# Reshaping a minibinder against TrbM

Our target was the bacterial protein TrbM.

Target sequence: MKRLAITSALAAMFITAAPAHADDGLFTGDVRLACEAVLCLSSGTRPSECTPSIQKYFSITAKKLSDTIKKRKSFLNLCPAATQDAKMVALVDAITNGAGRCDYASLNSTLRVWNSYEDGAGYISNALPSYCTAYNGNAYTDIKAPRYVGVPERGGYWVEADKYDAALAEYNQRIAAEDAARRANDNGGGGS

Starting minibinder: MSREERAEELAKKFLKYEKKNKILKQLGKMFEEAFEKGDIARMKELALYIAEFVIFYDKIFDKK

Computed backbone of the complex, before any changes:
């Protein structure tokens, strides 16, 4: 009963505010792109319809990361919904600090630690940055956080959550082969 | 499609999508709070935001 009354009230508000075109929202220009960006960047999936808003968002750059974050926050705040309560404000903060920095490919690049110039490869840290903890764990994000396969000392790396089991199986097969080669030939058999 | 039919369709889609999207769920809670307070101006404001997000969510995430 209460839910039905609220739904009826919402429908009544839509009659007076409904857009002339059923396929389009009421917002246009950068305000529309900002609202779409908030929705797309809080989601774990990014269909092709997200491309215009995401491209606009990431096109906003400055020399300093802090200035880039500030300008992107100003862009997202063009969406009136983004400023409606403290939780929405926290969402914008989480997006601007984490989006584009917390996918598996970004983590594998950013968290690479060069521990020898002869090696050149180094290792990839399994320490998730705090801005990724905030982004992935925000109350309004629906993000499947990347998962770390293995250990840094044995060539561990970040993968998409959906690919973790397969990547772990491949990693464990490699580790088992490396261990067997060590036992058999003291680093002779595998050559890796 | 009439304005009334479109409005009913959007409300139906909102009920479906608030179960799947946390931003829409929160906007719905805020609308409910405004409704309980009789805050008509706030209700209209929130309905605009809900409609915008429902239309976009339907376009990009409902793959029937």
């Amino acid at each position: 009963m209460k839910r039905l009354a609220i739904t009826s009230a919402l429908a009544a508000m839509f009659i007076t505010a409904a857009p002339a075109h059923a396929d389009d929202g009421l917002f246009t220009g950068d305000v529309r792109l900002a609202c779409e960006a908030v929705l797309c960047l809080s989601s774990g999936t990014r269909p092709s319809e997200c491309t215009p808003s995401i491209q606009k968002y990431f096109s906003i750059t400055a020399k300093k990361l802090s200035d880039t974050i500030k300008k992107r926050k100003s862009f997202l705040n063009l969406c009136p919904a983004a400023t409606q309560d403290a939780k929405m404000v926290a969402l914008v903060d989480a997006i601007t600090n984490g989006a584009g920095r917390c996918d598996y490919a970004s983590l594998n690049s950013t968290l690479r630690v060069w521990n020898s110039y002869e090696d050149g490869a180094g290792y990839i840290s399994n320490a998730l940055p705090s801005y990724c903890t905030a982004y992935n764990g925000n109350a309004y994000t629906d993000i499947k956080a990347p998962r770390y396969v293995g250990v840094p000392e044995r060539g561990g790396y970040w993968v998409e959550a959906d690919k973790y089991d397969a990547a772990l199986a491949e990693y464990n097969q490699r580790i088992a082969a490396e261990d067997a080669a060590r036992r058999a030939n003291d680093n002779g058999g595998g050559g890796s | 499609m009439s304005r009334e039919e479109r409005a009913e369709e959007l409300a139906k889609k909102f009920l479906k999508y608030e179960k799947k999207n946390k931003i829409l769920k929160q906007l719905g809670k805020m609308f409910e709070e405004a409704f309980e307070k009789g805050d008509i101006a706030r209700m209209k404001e929130l309905a605009l935001y809900i409609a915008e997000f429902v239309i976009f969510y339907d376009k990009i995430f409902d793959k029937k």

All structures and binding effects described here were predicted by computation, and none was measured in an experiment.

## Step 1: Arg6Asp/Glu52Lys

We began with two charge reversals, Arg6Asp in the binder's first helix and Glu52Lys in its third, which together were predicted to weaken binding. Arg6 had hydrogen-bonded to the backbone of target Pro19, whereas aspartate found no lasting partner. Lys52 formed a salt bridge with target Asp24 but gave up the glutamate's backbone bonds to target Leu26 and Phe27. The new charge pair apparently could not cover those losses, and the starting design remained the current lead.

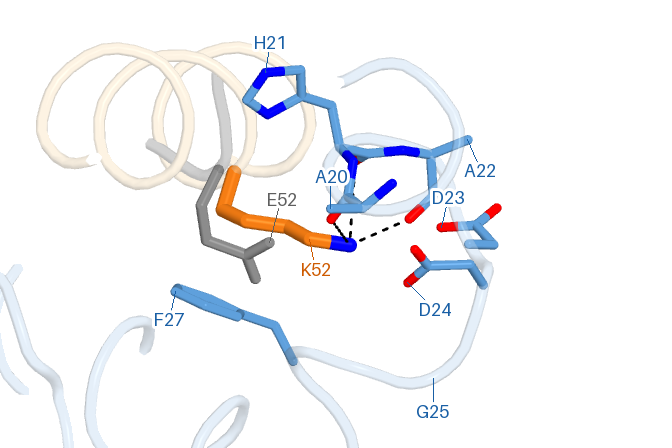
Glu52Lys is shown with the old side chain in gray, the new one in orange, and target residues including Asp24 and Phe27 in blue. Throughout, dashed lines are the polar contacts of just the one model drawn; the discussion ignores those that don't recur across predictions.

## Step 2: Tyr49Asn

Tyr49Asn, in the third helix, was predicted to strengthen binding. The tyrosine had rested against target Phe27, Pro80, Ala81 and Gln84. Asparagine kept Phe27 and Ala81 as neighbors and added a hydrogen bond to the Ala81 backbone. A short amide may have suited this spot better than a bulky ring, although contacts also shifted elsewhere. We carried Asn49 forward.

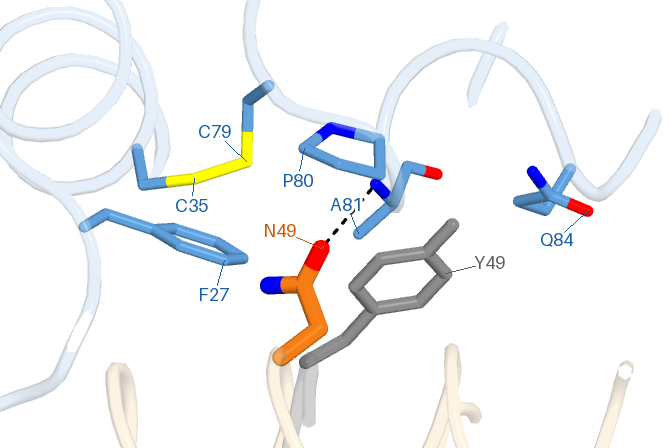
Tyr49Asn is shown with target Phe27, Pro80, Ala81 and Gln84.

## Step 3: Leu27Phe

With Leu27Phe in the second helix, the modelled interaction stayed about the same. Leucine had only grazed target Ala81, while the larger ring reached target Ala81, Gln84 and Met88. Next door, however, binder Gln26 lost its hydrogen bonds to target Asp85 and Tyr140. Gains and losses may have cancelled, and the current lead stood.

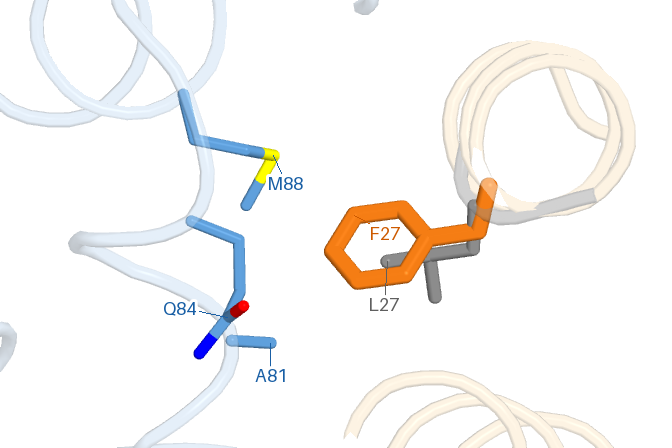
Leu27Phe appears beside target Ala81, Gln84 and Met88.

## Step 4: Ala11Val/Glu18Leu

The first-helix pair Ala11Val/Glu18Leu gave a poorer predicted binder. Valine extended the alanine's contact with target Ala11 to target Thr7, Leu10 and Phe14. Leu18, though, lost the glutamate's salt bridge to target Arg3 and made no stable contact in return. That missing charge pair was a plausible cause, but neither replacement was tested alone, and both were dropped.

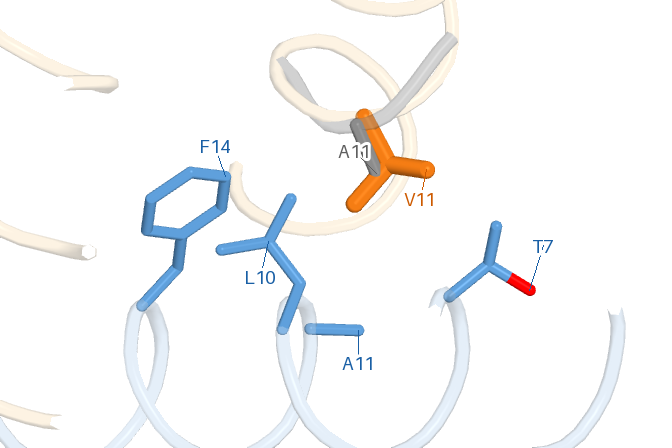
Ala11Val is drawn with target Thr7, Leu10, Ala11 and Phe14.

## Step 5: Glu52Met/Phe61Tyr

Next came Glu52Met/Phe61Tyr in the third helix, and the modelled interaction got stronger. Methionine exchanged the glutamate's backbone hydrogen bonds for nonpolar contact with target Phe27 and Pro80. Phe61 had no consistent partner in the current lead, whereas tyrosine, with its added hydroxyl, bonded to the backbone of target Thr45 and lay against Thr45 and Pro47. Either replacement could have supplied the benefit, and we kept both.

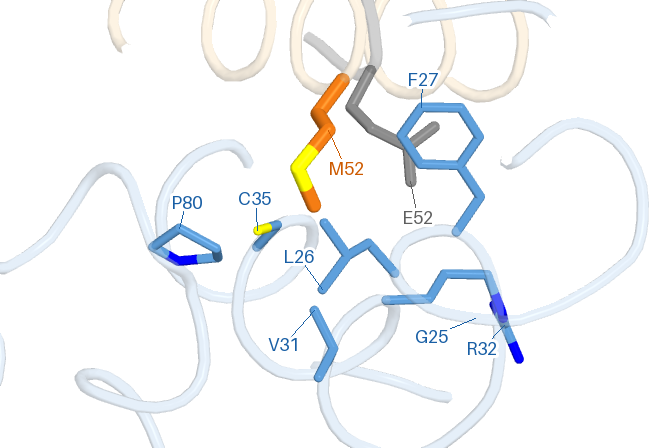
Glu52Met is shown among target Gly25, Leu26, Phe27 and Pro80.

## Step 6: Leu46Ile

Leu46Ile, also in the third helix, left predicted binding essentially unchanged. Leucine had made no sustained contact with the target, and its isomer merely brushed target Gln84. Moving a branch point here probably offered the target little, and the replacement was not kept.

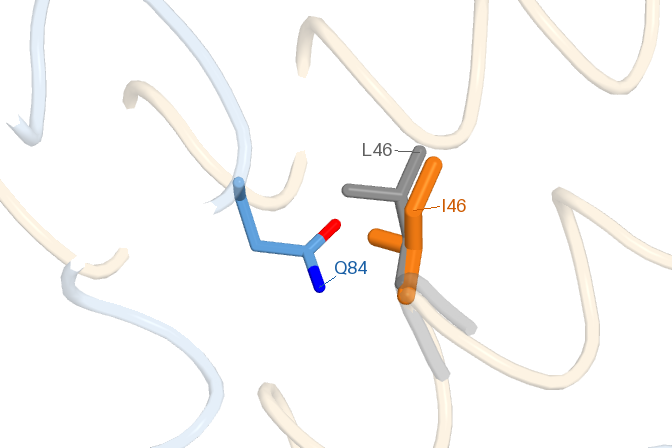
Leu46Ile appears with target Gln84.

## Step 7: Ile60Asn

Near the end of the third helix, Ile60Asn was predicted to weaken binding greatly. Isoleucine had nestled among target Glu36, Cys40, Pro47 and Glu49. Asparagine retained only Pro47 and Glu49 and formed no hydrogen bond to the target. In these surroundings, it seemed to sacrifice nonpolar packing without any polar compensation. The current lead kept Ile60.

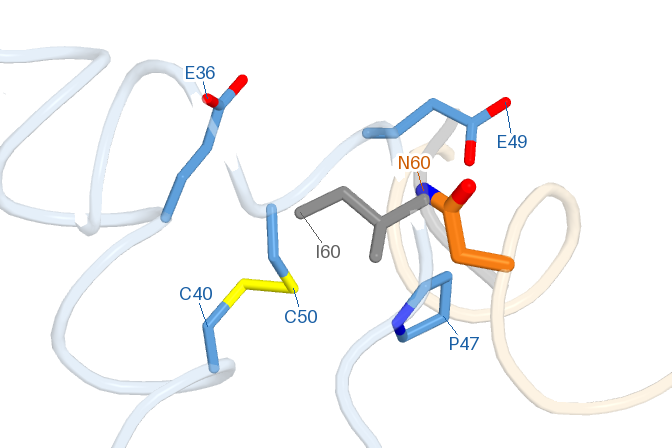
Ile60Asn is drawn with target Glu36, Cys40, Pro47, Glu49 and Cys50.

## Step 8: Phe31Tyr

Phe31Tyr in the second helix produced a comparable predicted binder. Both rings lay against target Ile6, Leu10 and Met13, and tyrosine added hydrogen bonds to the backbone of target Ala9 and Leu10. Those bonds may only have repaid the cost of taking a hydroxyl out of water. We stayed with phenylalanine.

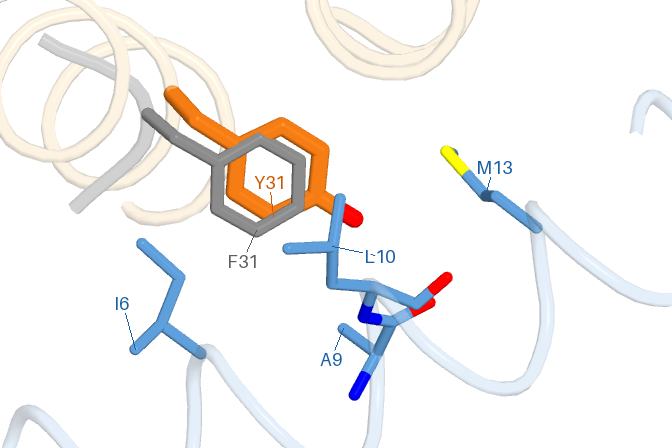
Phe31Tyr is shown beside target Ile6, Ala9, Leu10 and Met13.

## Step 9: Arg42Lys/Glu45Arg

Early in the third helix, Arg42Lys/Glu45Arg made little difference to predicted binding. Lysine lost the hydrogen bond from Arg42 to target Gln84, while position 45 only skimmed Gln84 with either charge. That bond therefore looked dispensable at this stage. Neither replacement was retained.

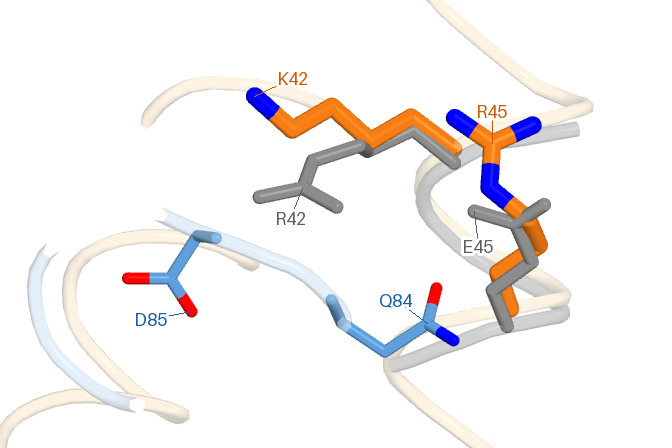
Arg42Lys/Glu45Arg appears with target Gln84 and Asp85.

## Step 10: Gln26Asn/Glu36Lys/Ile60His

With Gln26Asn/Glu36Lys/Ile60His, spanning the second and third helices, the modelled interaction got much weaker. Asn26 preserved the glutamine's hydrogen bond to target Tyr140, and binder position 36 had no regular target partner before or after. Histidine, however, kept only target Glu49 from the isoleucine's neighbors. Lost packing at position 60 was the likeliest explanation, though this step did not isolate it. All three were discarded.

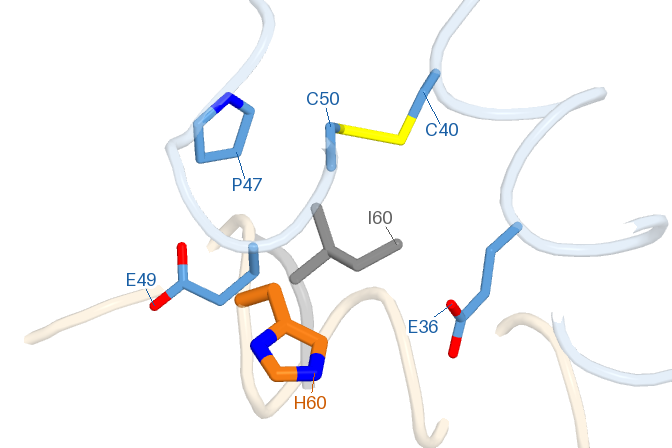
Ile60His is shown with target Glu36, Cys40, Pro47 and Glu49.

## Step 11: Leu27Phe/Phe56Leu/Ile60Asn

Leu27Phe/Phe56Leu/Ile60Asn, again spanning the second and third helices, gave a better predicted binder. Binder Phe27 reached target Ala81, Gln84 and Met88, where leucine had made no lasting contact. Leu56 kept target Cys35 and Glu36 but released target Phe27 and Arg32. Asn60 now hydrogen-bonded to target Glu36 and to the backbone of target Cys50.

Recall that Leu27Phe alone had been neutral in the predictions, and Ile60Asn alone very harmful. One reading was that the smaller residue at 56 gave the amide room to find its partners, though the credit could not be divided with certainty. All three entered the current lead.

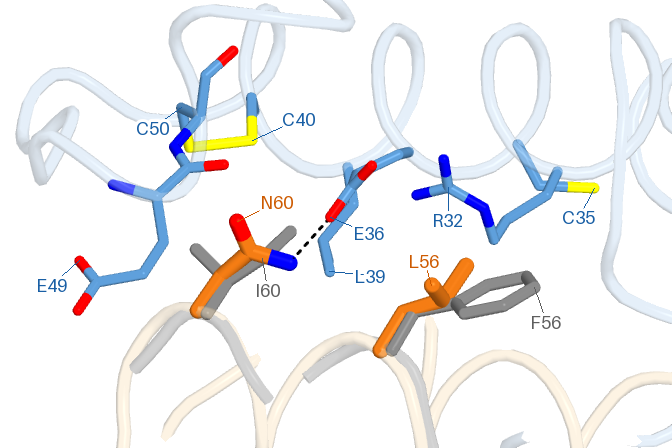
Phe56Leu/Ile60Asn is drawn with target Cys35, Glu36, Glu49 and Cys50.

## Step 12: Arg6Leu/Phe53Ile/Tyr57Met

Arg6Leu/Phe53Ile/Tyr57Met, in the first and third helices, was predicted to weaken binding. Each replacement surrendered something: position 6 lost target Ala20, position 53 lost target Ala81 while keeping Leu39, and position 57 lost target Leu39. Binder Asn60 also let go of target Cys50. The aromatic rings may have provided reach that their replacements lacked, but the change at 6 could have mattered too. None was kept.

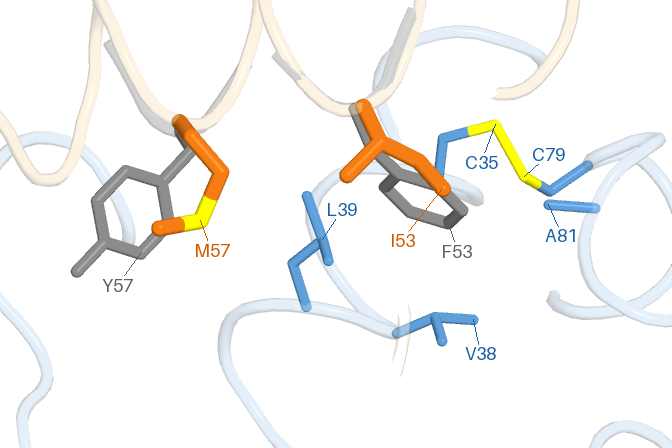
Phe53Ile/Tyr57Met appears with target Cys35, Val38, Leu39, Cys79 and Ala81.

## Step 13: Gln26Phe/Tyr61Leu

When Gln26Phe/Tyr61Leu altered the second and third helices, the modelled interaction got weaker. Phe26 added target Asp85, Lys87 and Met88 to the existing Tyr140 contact. Leu61 stayed against target Leu39 and Pro47 but had no hydroxyl to offer the backbone of target Thr45. Binder Phe27 and Arg42 also lost target Gln84. Either site could have been responsible, and the current lead was unchanged.

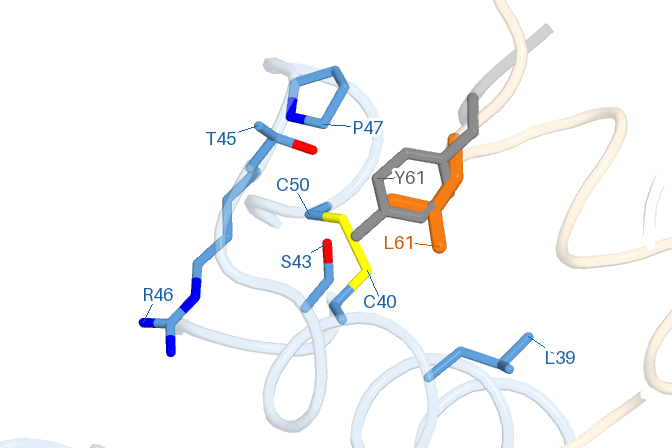
Tyr61Leu is shown among target Leu39, Ser43, Thr45, Pro47 and Cys50.

## Step 14: Glu45Tyr

Glu45Tyr in the third helix made a poorer predicted binder. Like the glutamate, tyrosine hydrogen-bonded to target Gln84, and it added a bond to the backbone of target Pro80. Meanwhile, binder Arg42 lost its bonds to Gln84, and binder Met30 lost target Asp85. The bulky ring may have cost its neighbors more than it gained, and Glu45 stayed.

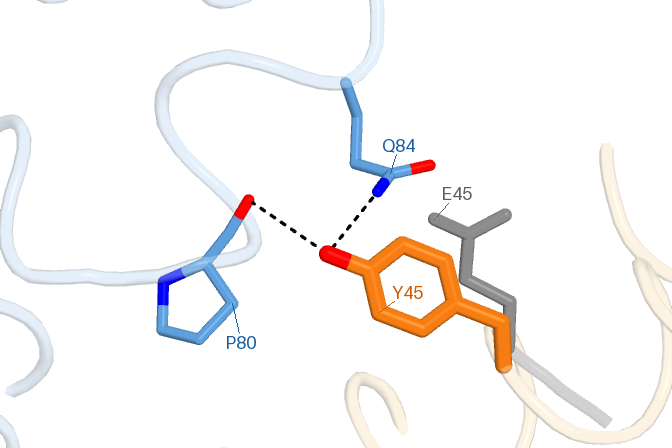
Glu45Tyr is drawn beside target Pro80 and Gln84.

## Step 15: Arg3Glu/Ala51Leu

Arg3Glu/Ala51Leu, in the first and third helices, left the modelled interaction about level. Glu3 lost the arginine's hydrogen bond to the backbone of target Ile15. Leu51 kept the alanine's contact with target Phe14 and also reached target Phe27. The effects may have offset each other, or both may have been small. We carried neither forward.

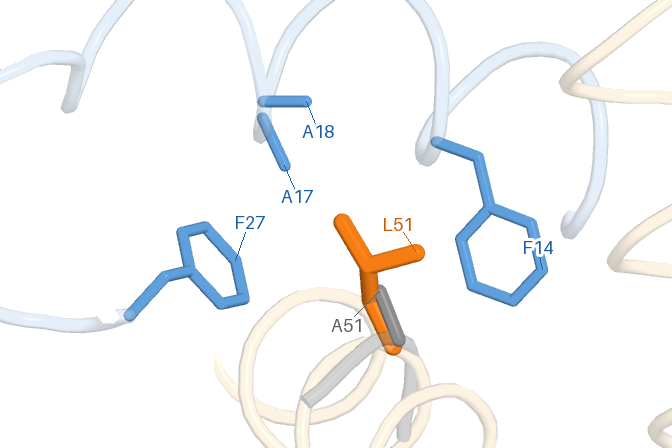
Ala51Leu appears with target Phe14, Ala17, Ala18 and Phe27.

## Step 16: Leu48Met

In the third helix, Leu48Met was predicted neither to strengthen nor to weaken binding appreciably. Methionine settled against target Leu26, which leucine had scarcely reached. The contacts did not explain why this brought no gain, and Leu48 remained.

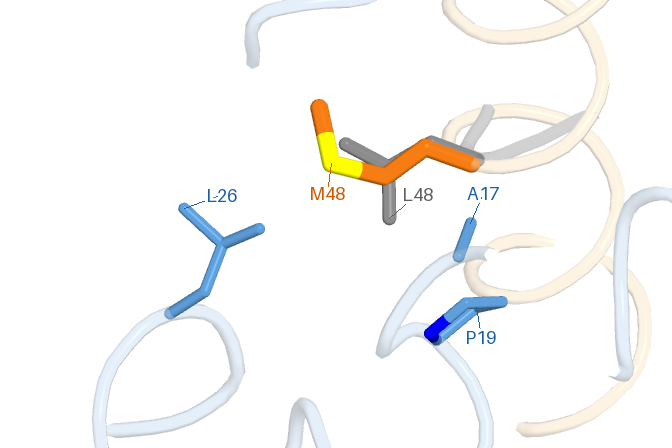
Leu48Met is shown with target Ala17, Pro19 and Leu26.

## Step 17: Leu56Tyr

Leu56Tyr, in the third helix, gave a far poorer predicted binder. Tyrosine kept target Cys35 and Glu36 and regained target Phe27 and Arg32, just the neighbors phenylalanine once had. Yet binder Asn60 lost both its hydrogen bond and its packing with target Glu36. This echoed step 7 and suggested that a ring at 56 kept asparagine at 60 from engaging the target. Leu56 was retained.

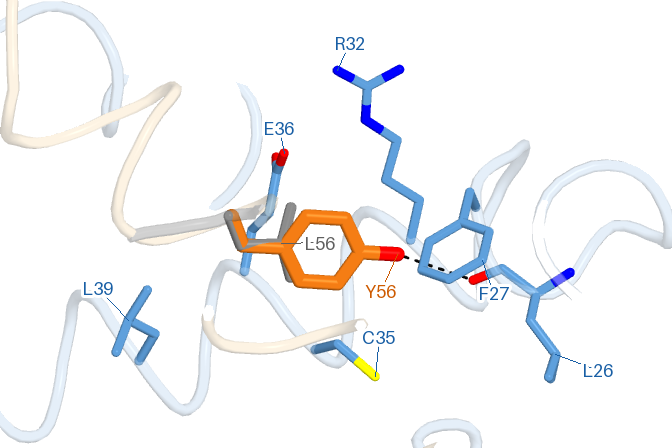
Leu56Tyr is drawn with target Phe27, Arg32, Cys35 and Glu36.

## The resulting design

The best design came from step 11 and carried Leu27Phe/Tyr49Asn/Glu52Met/Phe56Leu/Ile60Asn/Phe61Tyr. It was a far better predicted binder than the starting design, and its interface was modelled with confidence.

Final sequence: MSREERAEELAKKFLKYEKKNKILKQFGKMFEEAFEKGDIARMKELALNIAMFVILYDKNYDKK

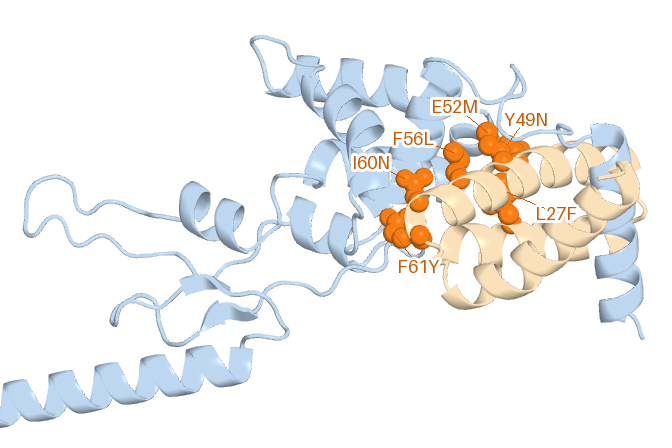
The whole final complex is shown with the target in pale blue, the binder in pale orange, and side chains that differ from the start as orange spheres.

## What TrbM asked of a binder

So what did the predictions favor? Throughout, a nonpolar binder surface including Ala7, Leu10, Phe14, Phe31, Phe35 and Ala47 held the target's N-terminal helix, and binder Glu18 paired with target Arg3 in the starting and final designs. Most of this surface went unvaried, so its importance was inferred from contacts.

The predicted gains centered on the binder's third helix. A small amide at 49, able to bond to the backbone of target Ala81, was the only replacement favored on its own. Nonpolar Met52 against target Phe27 was favored together with Tyr61, which bonded to the backbone of target Thr45. Positions 56 and 60 appeared coupled: with Phe56, the predictions preferred nonpolar Ile60, whereas Asn60 was favored alongside the smaller Leu56 and binder Phe27, which faced target Met88.

Above all, the predictions disfavored a polar residue at 60 combined with an aromatic ring at 56. They also disfavored tyrosine at 45 and, less certainly because the replacements came in groups, reversing the charges at 6 and 52, removing Glu18, or giving up the rings at 53, 57 and 61. Touching more of the target was often not enough, and the predictions favored side chains that fitted well with their neighbors.